# A Nanobody Meets the Helices of a HEPN Domain

A lone tyrosine stands out among the leucines, amides and charged side chains on one mostly helical patch of our target, a RiboL-PSP-HEPN domain-containing protein from Gammaproteobacteria. What does such a mixed surface want from a nanobody?

Target sequence: MMPKKENAVNLQLILLGYNEAFERLQTGRSTARMAADSCRLYIPLLETLGWADVIEEWINEKYGKKWVKQLPASVHHLEEVIIGFRYARNVVHHRWSTAVELDEQPFLLQDWIWKNNLPSTKPQPTNEAAYKSRLAGRALRHTFKDLHTLYREVEANFS

Starting nanobody: QVQLVESGGGLVQAGGSLRLSCGASGTTKTPPVMGWYRQASGKQRELVASILINGVATYADSVKGRFTISRDNAKNTVYLQMNSLKPEDTAVYYCKAELLARIQTYRYWGQGTQVTVSS

Predicted complex (target, then binder):
């Protein structure tokens, strides 16, 4: 029985922490775009990705590493998104990189996109392949929308 | 729809006590965060105390040792026991609740209850 772990952080508190960091990231996206300066995204991106790591660690501890398969089949294809975010987090945290650049579409509303090439890290061929497939060259808003689709099922199915 | 209903405010002499209550209706979910804020005339709204779903509480320095926040998760109700009241505690006290639904945070405020501490 782990009932004396009531001081332990539950999933709702972890998700709340993630949401607060993501709200700062959303504010920062607009401000950084106006300044054309990705450095203004570093702190909120670091914080948001750090909370994504906390969420994954909590789930792994309670439900095991194959937890995505315990969710509805409709979100199983999003497992690669989590793996790609893990790769991006490693770069942001360990290479001091913003990992993003401003999309140079002059006739549309510009948005931040994941860079196609990130600084060298320790070899992670599976994680890098997932990043290339699911994040690289895509807008932050679209990749986080995919992540949040998975997180809604996490919220609904895990506790 | 979610509503917060405060009670327990009023007029009290310095050194006295009051107990505020705030119930959340319109939801079956237990809010991860509930708390009390106050706003004195001409000043910004400030945090007084907050309490997490697991019972961990945080207090403004100005009220530590005098105020106690608690909650009853079964009733979705938060309480503020205010002891050793000072004229400086005079303010409108607001209840706040933060709910998580579908990976979104919703923040709700009560309408406020006046606390007046006379010298």
């Amino acid at each position: 029985m782990m009932p004396k772990k009531e001081n332990a952080v539950n999933l709702q508190l972890i998700l709340l922490g993630y949401n607060e960091a993501f709200e700062r990231l959303q504010t920062g996206r607009s401000t950084a775009r106006m300044a054309a300066d990705s450095c203004r995204l570093y702190i909120p991106l670091l914080e948001t990705l750090g909370w994504a790591d906390v969420i994954e660690e909590w789930i792994n501890e309670k439900y095991g590493k194959k937890w995505v398969k315990q969710l509805p089949a409709s979100v199983h294809h999003l497992e690669e998104v989590i793996i790609g975010f893990r790769y991006a987090r490693n770069v942001v945290h360990h290479r001091w990189s913003t990992a993003v650049e401003l999309d140079e579409q002059p006739f549309l509303l510009q948005d931040w996109i994941w860079k196609n090439n990130l600084p060298s890290t320790k070899p992670q061929p599976t994680n890098e392949a997932a990043y290339k497939s699911r994040l690289a060259g895509r807008a932050l808003r679209h990749t986080f929308k995919d992540l949040h689709t998975l997180y809604r099922e996490v919220e609904a199915n895990f506790s | 729809q979610v509503q917060l209903v405060e009670s327990g405010g009023g007029l009290v002499q310095a050194g006295g006590s009051l107990r505020l209550s705030c119930g959340a209706s319109g939801t079956t979910k237990t809010p991860p965060v509930m708390g009390w804020y106050r706003q004195a005339s001409g000043k910004q709204r400030e945090l007084v105390a907050s309490i997490l779903i697991n019972g961990v509480a945080t207090y403004a320095d100005s009220v530590k040792g005098r105020f106690t926040i608690s909650r009853d998760n079964a009733k979705n109700t938060v309480y503020l026991q205010m002891n050793s009241l000072k004229p400086e505690d005079t303010a409108v006290y607001y209840c706040k609740a933060e709910l998580l639904a579908r990976i979104q945070t919703y923040r709700y405020w009560g309408q406020g209850t006046q606390v007046t501490v006379s010298s």

Every structure and outcome here is a computational prediction, untested by experiment. Residues are numbered sequentially along each chain, with no antibody numbering scheme. Each mutant is built on the working design, meaning the best so far, and compared with it. The mutations fall in the nanobody's binding loops, CDR1, CDR2 and CDR3.

## The middle of CDR3

Q: What happens when CDR3 changes from leucine 100 to arginine?

A: Predicted binding is weaker. A branched hydrocarbon gives way to a long, positively charged side chain. Neither the starting nanobody nor this mutant has a reliable placement on the target, so no particular contact explains the loss.

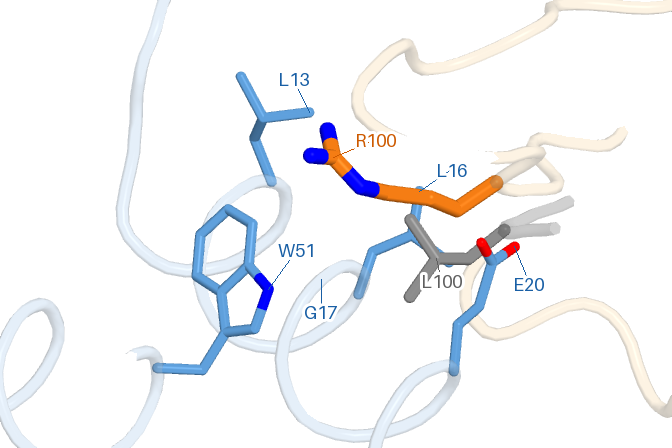
Leucine 100 to arginine, with the old binder overlaid on the new pose, the old side chain gray, the new one orange, and target Leu13, Leu16, Glu20 and Trp51 blue. These views use one predicted model apiece and draw its polar contacts as dashes; the discussion ignores those that don't recur across predictions.

Q: What about isoleucine 103 to valine, further along the loop?

A: This mutation is expected to hurt. Valine keeps isoleucine's branching but is one carbon shorter. With both poses uncertain, we cannot tell what that carbon would touch.

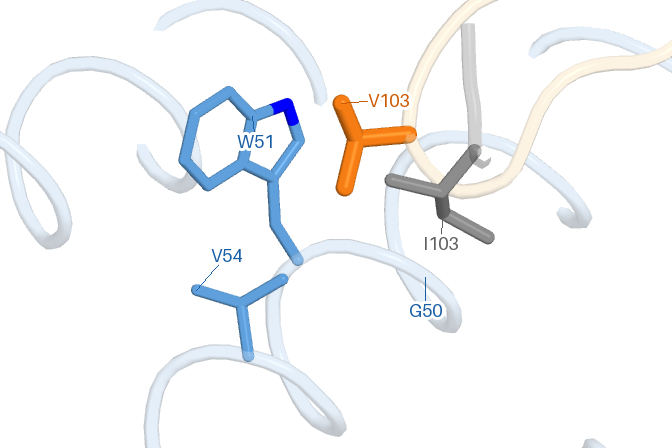
Isoleucine 103 to valine near target Gly50, Trp51 and Val54, with the old binder overlaid on the new pose.

Q: How does the neighboring mutation, arginine 102 to tyrosine, fare?

A: The mutant is a poorer predicted binder. It trades a flexible cation for an aromatic ring, but neither version docks convincingly enough to show why that matters.

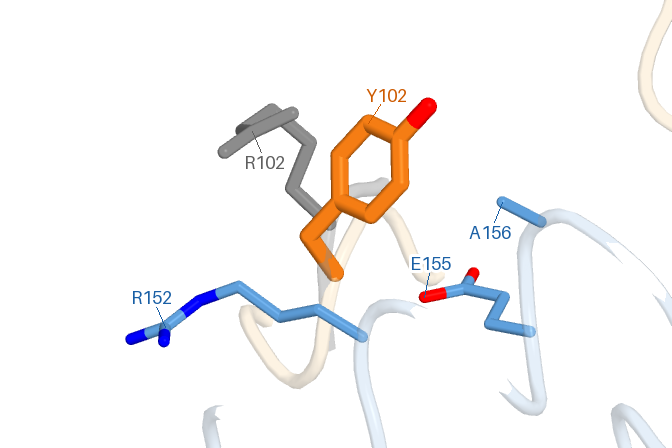
Arginine 102 to tyrosine beside target Arg152, Glu155 and Ala156.

## Across the binding loops

Q: What comes of combining lysine 29 to arginine and threonine 30 to tyrosine in CDR1 with isoleucine 53 to histidine in CDR2?

A: Together they are predicted to weaken binding. The set keeps a positive charge and adds rings to both loops. The pose stays unresolved, and no single mutation can be blamed.

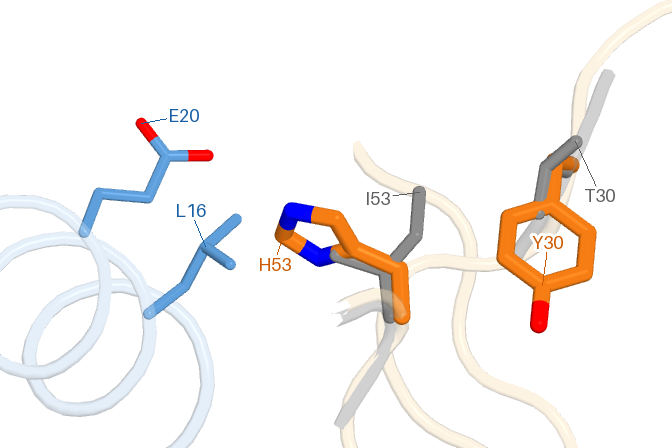
Isoleucine 53 to histidine and threonine 30 to tyrosine near target Leu16 and Glu20, with the old binder overlaid on the new pose.

Q: What is the effect of threonine 105 to alanine in CDR3?

A: The nanobody is predicted to bind more weakly. Alanine lacks threonine's hydroxyl and branching methyl, though without a trustworthy pose neither can be tied to a target partner.

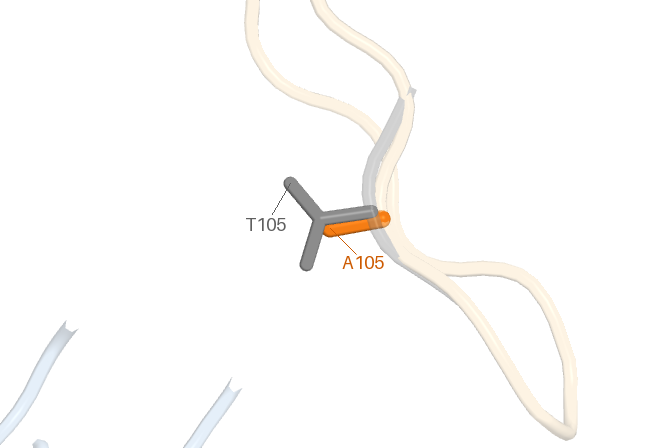
Threonine 105 to alanine, with the old binder overlaid on the new pose and no target residue near enough to draw.

Q: And asparagine 54 to histidine in CDR2?

A: It is expected to hurt. A small amide becomes a larger polar ring, and the placement is again too doubtful to supply a reason.

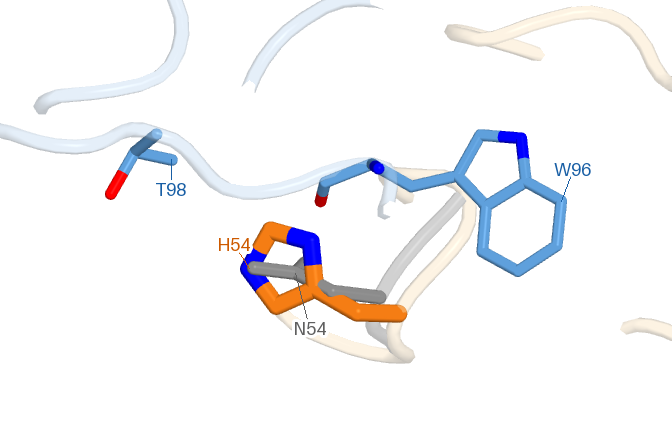
Asparagine 54 to histidine near target Trp96 and Thr98, with the old binder overlaid on the new pose.

## The start of CDR3

Q: How does the nanobody respond to leucine 100 to asparagine?

A: Its predicted binding is weaker. Asparagine is roughly leucine's shape but polar, which hints that hydrophobicity matters here. There are no dependable contacts to confirm it.

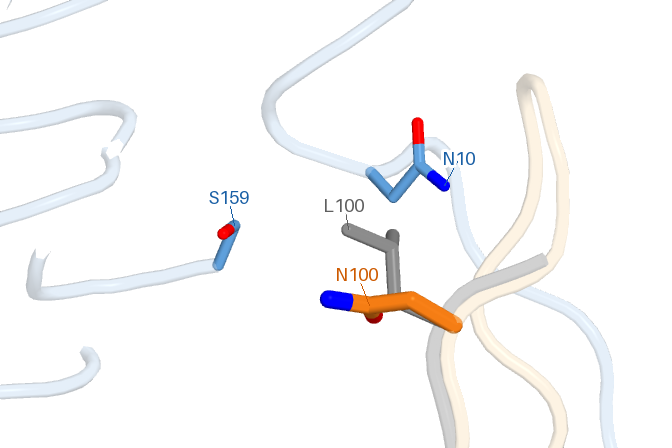
Leucine 100 to asparagine near target Asn10 and Ser159, with the old binder overlaid on the new pose.

Q: What about leucine 100 to methionine?

A: This is also a poorer predicted binder. Methionine is hydrophobic but unbranched and more flexible, so greasiness alone seems insufficient. The docking remains unsettled.

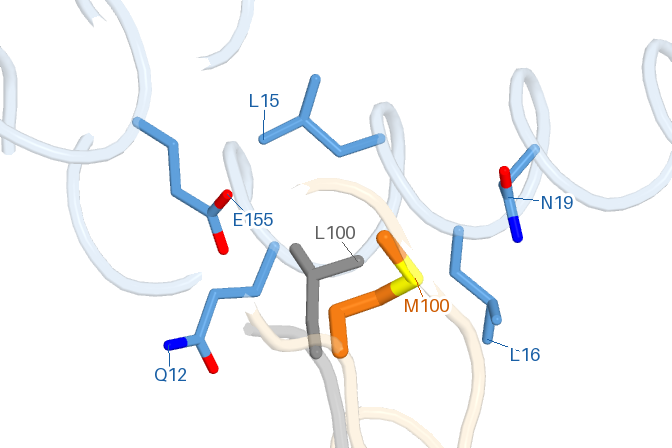
Leucine 100 to methionine among target Gln12, Leu15, Leu16, Asn19 and Glu155.

Q: Where does leucine 100 to histidine lead?

A: The mutation is predicted to weaken binding. A flat, polar ring apparently cannot replace leucine either, although no credible pose shows why. The starting nanobody is still the working design.

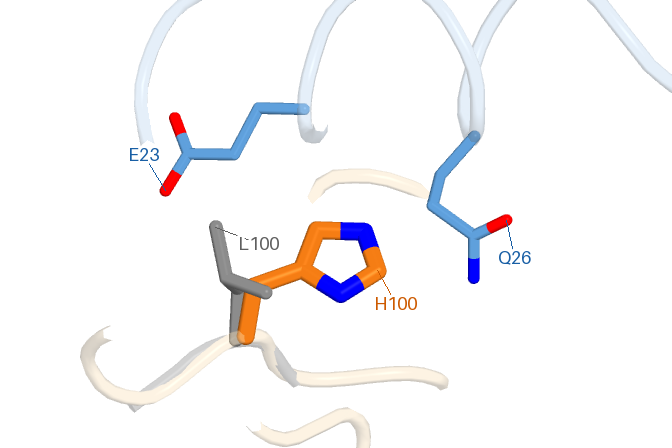
Leucine 100 to histidine near target Glu23 and Gln26, with the old binder overlaid on the new pose.

Q: What happens with glutamate 98 to lysine, earlier in CDR3?

A: The mutant is predicted to bind more tightly and becomes the working design. There is now a well-defined pose, in which the binder's Lys98 forms a salt bridge with target Glu20 and rests against target Leu16.

Lysine suits this pairing because its hydrocarbon stem can lie on a leucine while its charged tip meets an acid. The original glutamate would probably be repelled by Glu20 in the same spot.

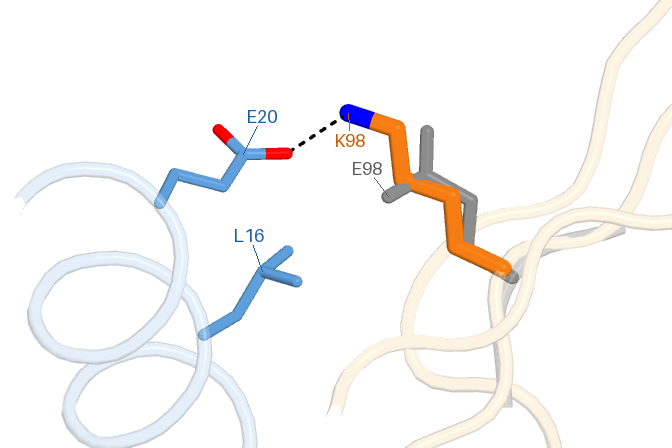
Glutamate 98 to lysine beside target Leu16 and Glu20.

## CDR2 and CDR3 along the leucine-rich helix

Q: With Lys98 in place, what comes of isoleucine 53 to proline, glutamine 104 to histidine and threonine 105 to serine?

A: Predicted binding is much weaker, and the defined pose is lost. In the working design, the binder's Ile53 lies against target Leu13 and its Thr105 against target Leu16, while its Gln104 only grazes target Asn19. Proline may distort CDR2, and serine lacks a methyl that could cover Leu16, but their effects cannot be separated from the histidine's.

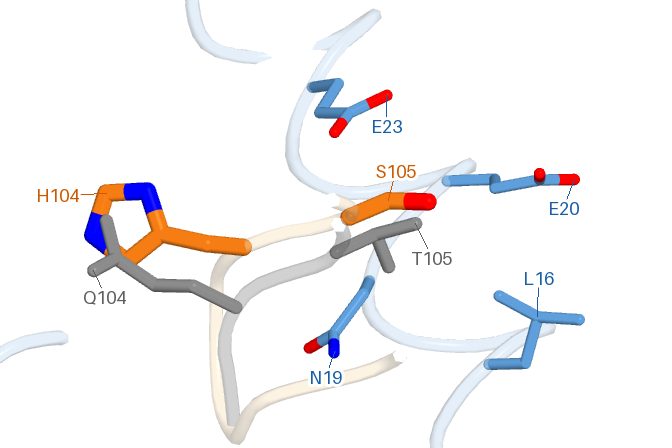
Glutamine 104 to histidine and threonine 105 to serine, overlaid on the earlier pose near target Leu16, Asn19, Glu20 and Glu23.

Q: How about leucine 52 to histidine, isoleucine 53 to valine and threonine 105 to asparagine?

A: This combination is expected to hurt badly. Beforehand, CDR2's Leu52 and Ile53 both press on target Leu13, and CDR3's Thr105 meets target Leu16. Afterward, the nanobody has no reliable placement. Smaller or more polar side chains plausibly cover those leucines less well, though the share of each mutation is unknown.

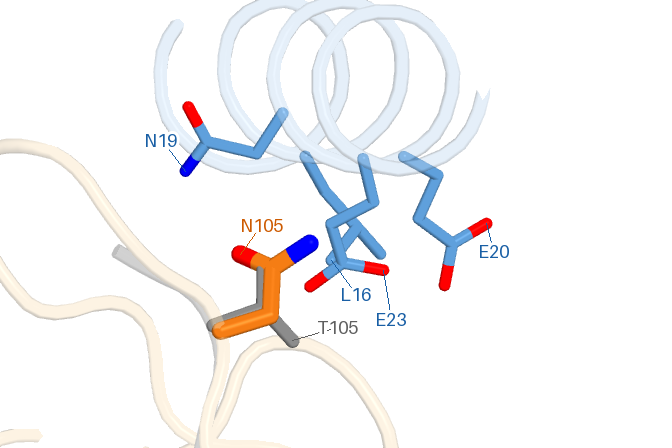
Threonine 105 to asparagine, overlaid on the earlier pose near target Leu16, Asn19, Glu20 and Glu23.

Q: What follows from lysine 98 to glutamate, glutamine 104 to arginine and threonine 105 to isoleucine?

A: The result is a far poorer predicted binder with an uncertain pose. It gives up the lysine that pairs with target Glu20 and alters the side chains next to target Asn19 and Leu16. The reversal at 98 is a likely contributor, since that exchange has been tested alone. Adding a positive charge at 104 does not rescue this combination.

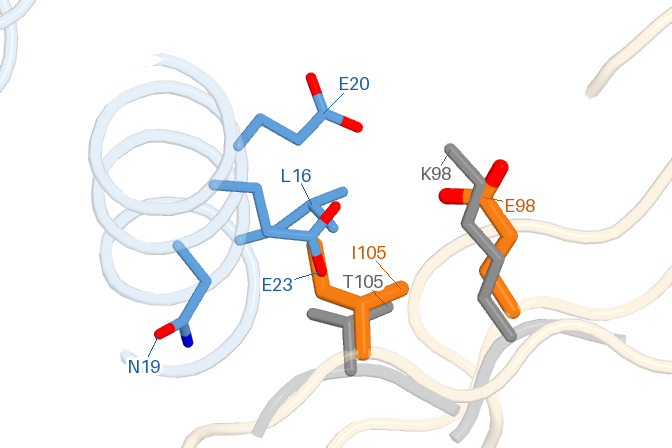
Threonine 105 to isoleucine and lysine 98 to glutamate beside target Leu16, Asn19, Glu20 and Glu23.

## CDR3 between the helices

Q: What does leucine 100 to proline do to the working design?

A: It is predicted to weaken binding sharply. The binder's Leu100 nestles against target Gln12, Leu15 and Glu155, linking helical stretches far apart in sequence. The mutant has no convincing pose, perhaps because proline both shortens the side chain's reach and constrains the backbone.

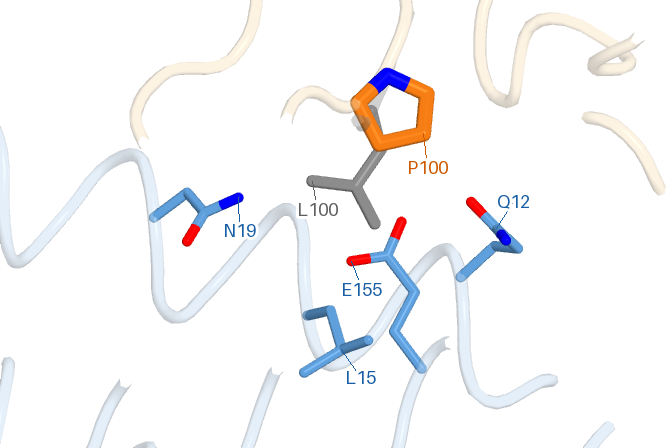
Leucine 100 to proline, overlaid on the earlier pose among target Gln12, Leu15, Asn19 and Glu155.

Q: And leucine 100 to glycine?

A: This mutant is predicted to bind far more weakly. Glycine removes the side chain that meets target Gln12, Leu15 and Glu155, and the placement becomes doubtful. Since arginine, asparagine, methionine and histidine also lose in the starting background, the position seems to need leucine's particular mix of size, branching and hydrophobicity. The working design still carries only the Lys98 mutation.

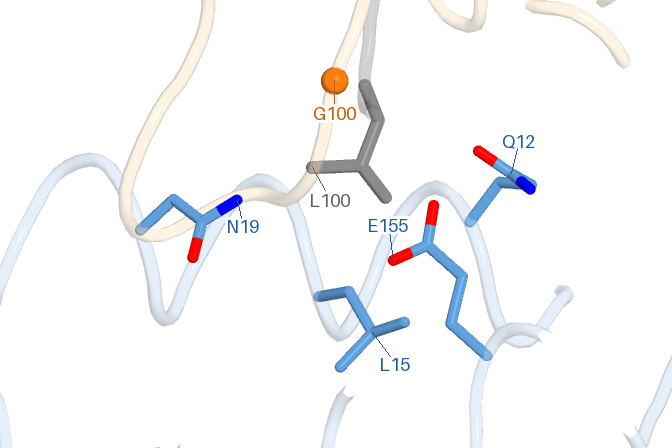
Leucine 100 to glycine, overlaid on the earlier pose among target Gln12, Leu15, Asn19 and Glu155.

Q: How does isoleucine 103 to leucine fare?

A: It is expected to help, and Leu103 joins the working design. Both residues make backbone hydrogen bonds to target Asn19 and Glu155 and lie against target His148, Tyr151 and Arg152. Leucine gives up isoleucine's packing against Glu155. Elsewhere, the binder's Pro32 gains contact with target Leu16, while its Arg102 loses contact with target Arg152.

These shifts do not clearly explain the gain. Isoleucine and valine both branch right next to the backbone, so leucine's more distant branch may fit the histidine and tyrosine rings better.

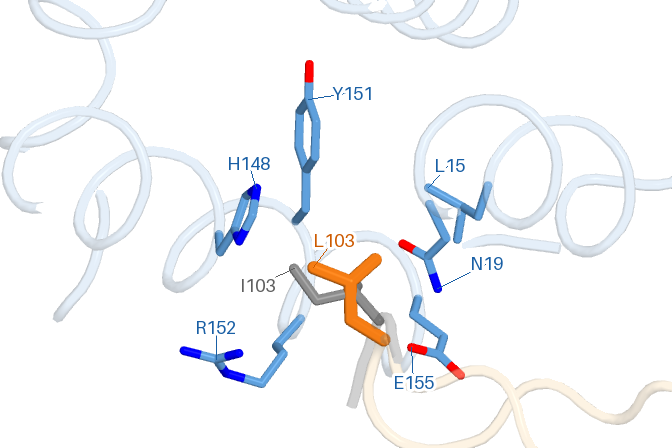
Isoleucine 103 to leucine among target Leu15, Asn19, His148, Tyr151, Arg152 and Glu155.

## The loops around target Gln12

Q: What comes of proline 32 to valine in CDR1, isoleucine 53 to asparagine in CDR2 and alanine 101 to aspartate in CDR3?

A: Predicted binding is stronger, and all three are kept. The binder's Val32 retains proline's contacts with target Leu13 and Leu16 and also reaches Gln12. Its Asn53 exchanges isoleucine's contact with target Leu13 for hydrogen bonds to Asn10 and Gln12, which are natural partners for an amide. Its Asp101, like the alanine, only brushes target Glu155.

The binder's Asn54 now leans on target Leu13, perhaps making up for the lost isoleucine, and its Leu103 settles against target Asn19. The contacts point toward positions 32 and 53, but no mutant isolates either.

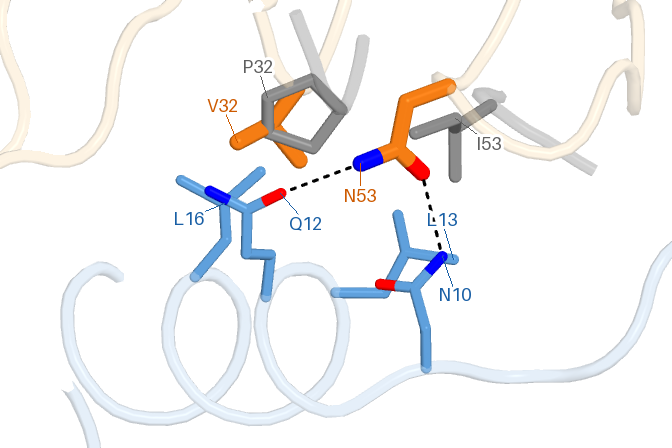
Proline 32 to valine and isoleucine 53 to asparagine beside target Asn10, Gln12, Leu13 and Leu16.

## The whole interface

The best design overall carries Val32, Asn53, Lys98, Asp101 and Leu103. It is a far better predicted binder than the start, although confidence in its modelled interface is only moderate.

Final nanobody: QVQLVESGGGLVQAGGSLRLSCGASGTTKTPVVMGWYRQASGKQRELVASILNNGVATYADSVKGRFTISRDNAKNTVYLQMNSLKPEDTAVYYCKAKLLDRLQTYRYWGQGTQVTVSS

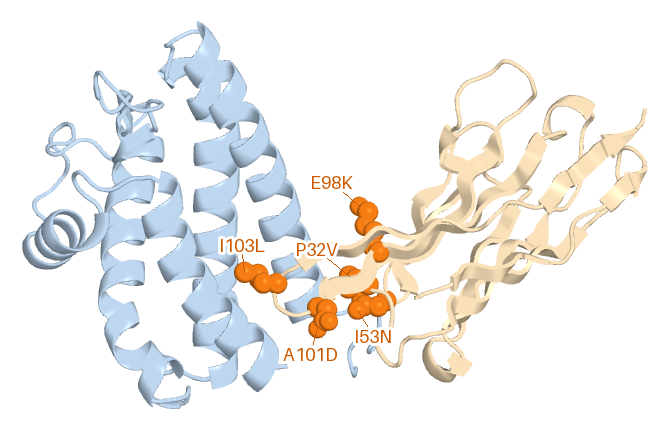
The final complex, with the target pale blue, the binder pale orange and the side chains that differ from the start as orange spheres.

The predictions favor positive charge facing the target's acids: the binder's Lys98 pairs with Glu20, and its unchanged Arg107 with Glu20 and Glu23. They also favor nonpolar cover for target Leu13, Leu15 and Leu16, supplied by the binder's Val32, Leu52 and Leu100. At binder position 103 they prefer leucine against target His148 and Tyr151, with its backbone hydrogen-bonded to Glu155.

Small polar side chains complete the modelled interface. The binder's Asn53 bonds to target Asn10 and Gln12, its Asn54 to the backbone of target Ala8, and its Thr105 to target Asn19 while touching Leu16.

The predictions argue against glutamate at 98, valine at 103 and every tested replacement for Leu100, with large losses for proline and glycine. On thinner evidence, from uncertain poses or combined mutations, they also favor leaving Asn54, Arg102 and Thr105 alone.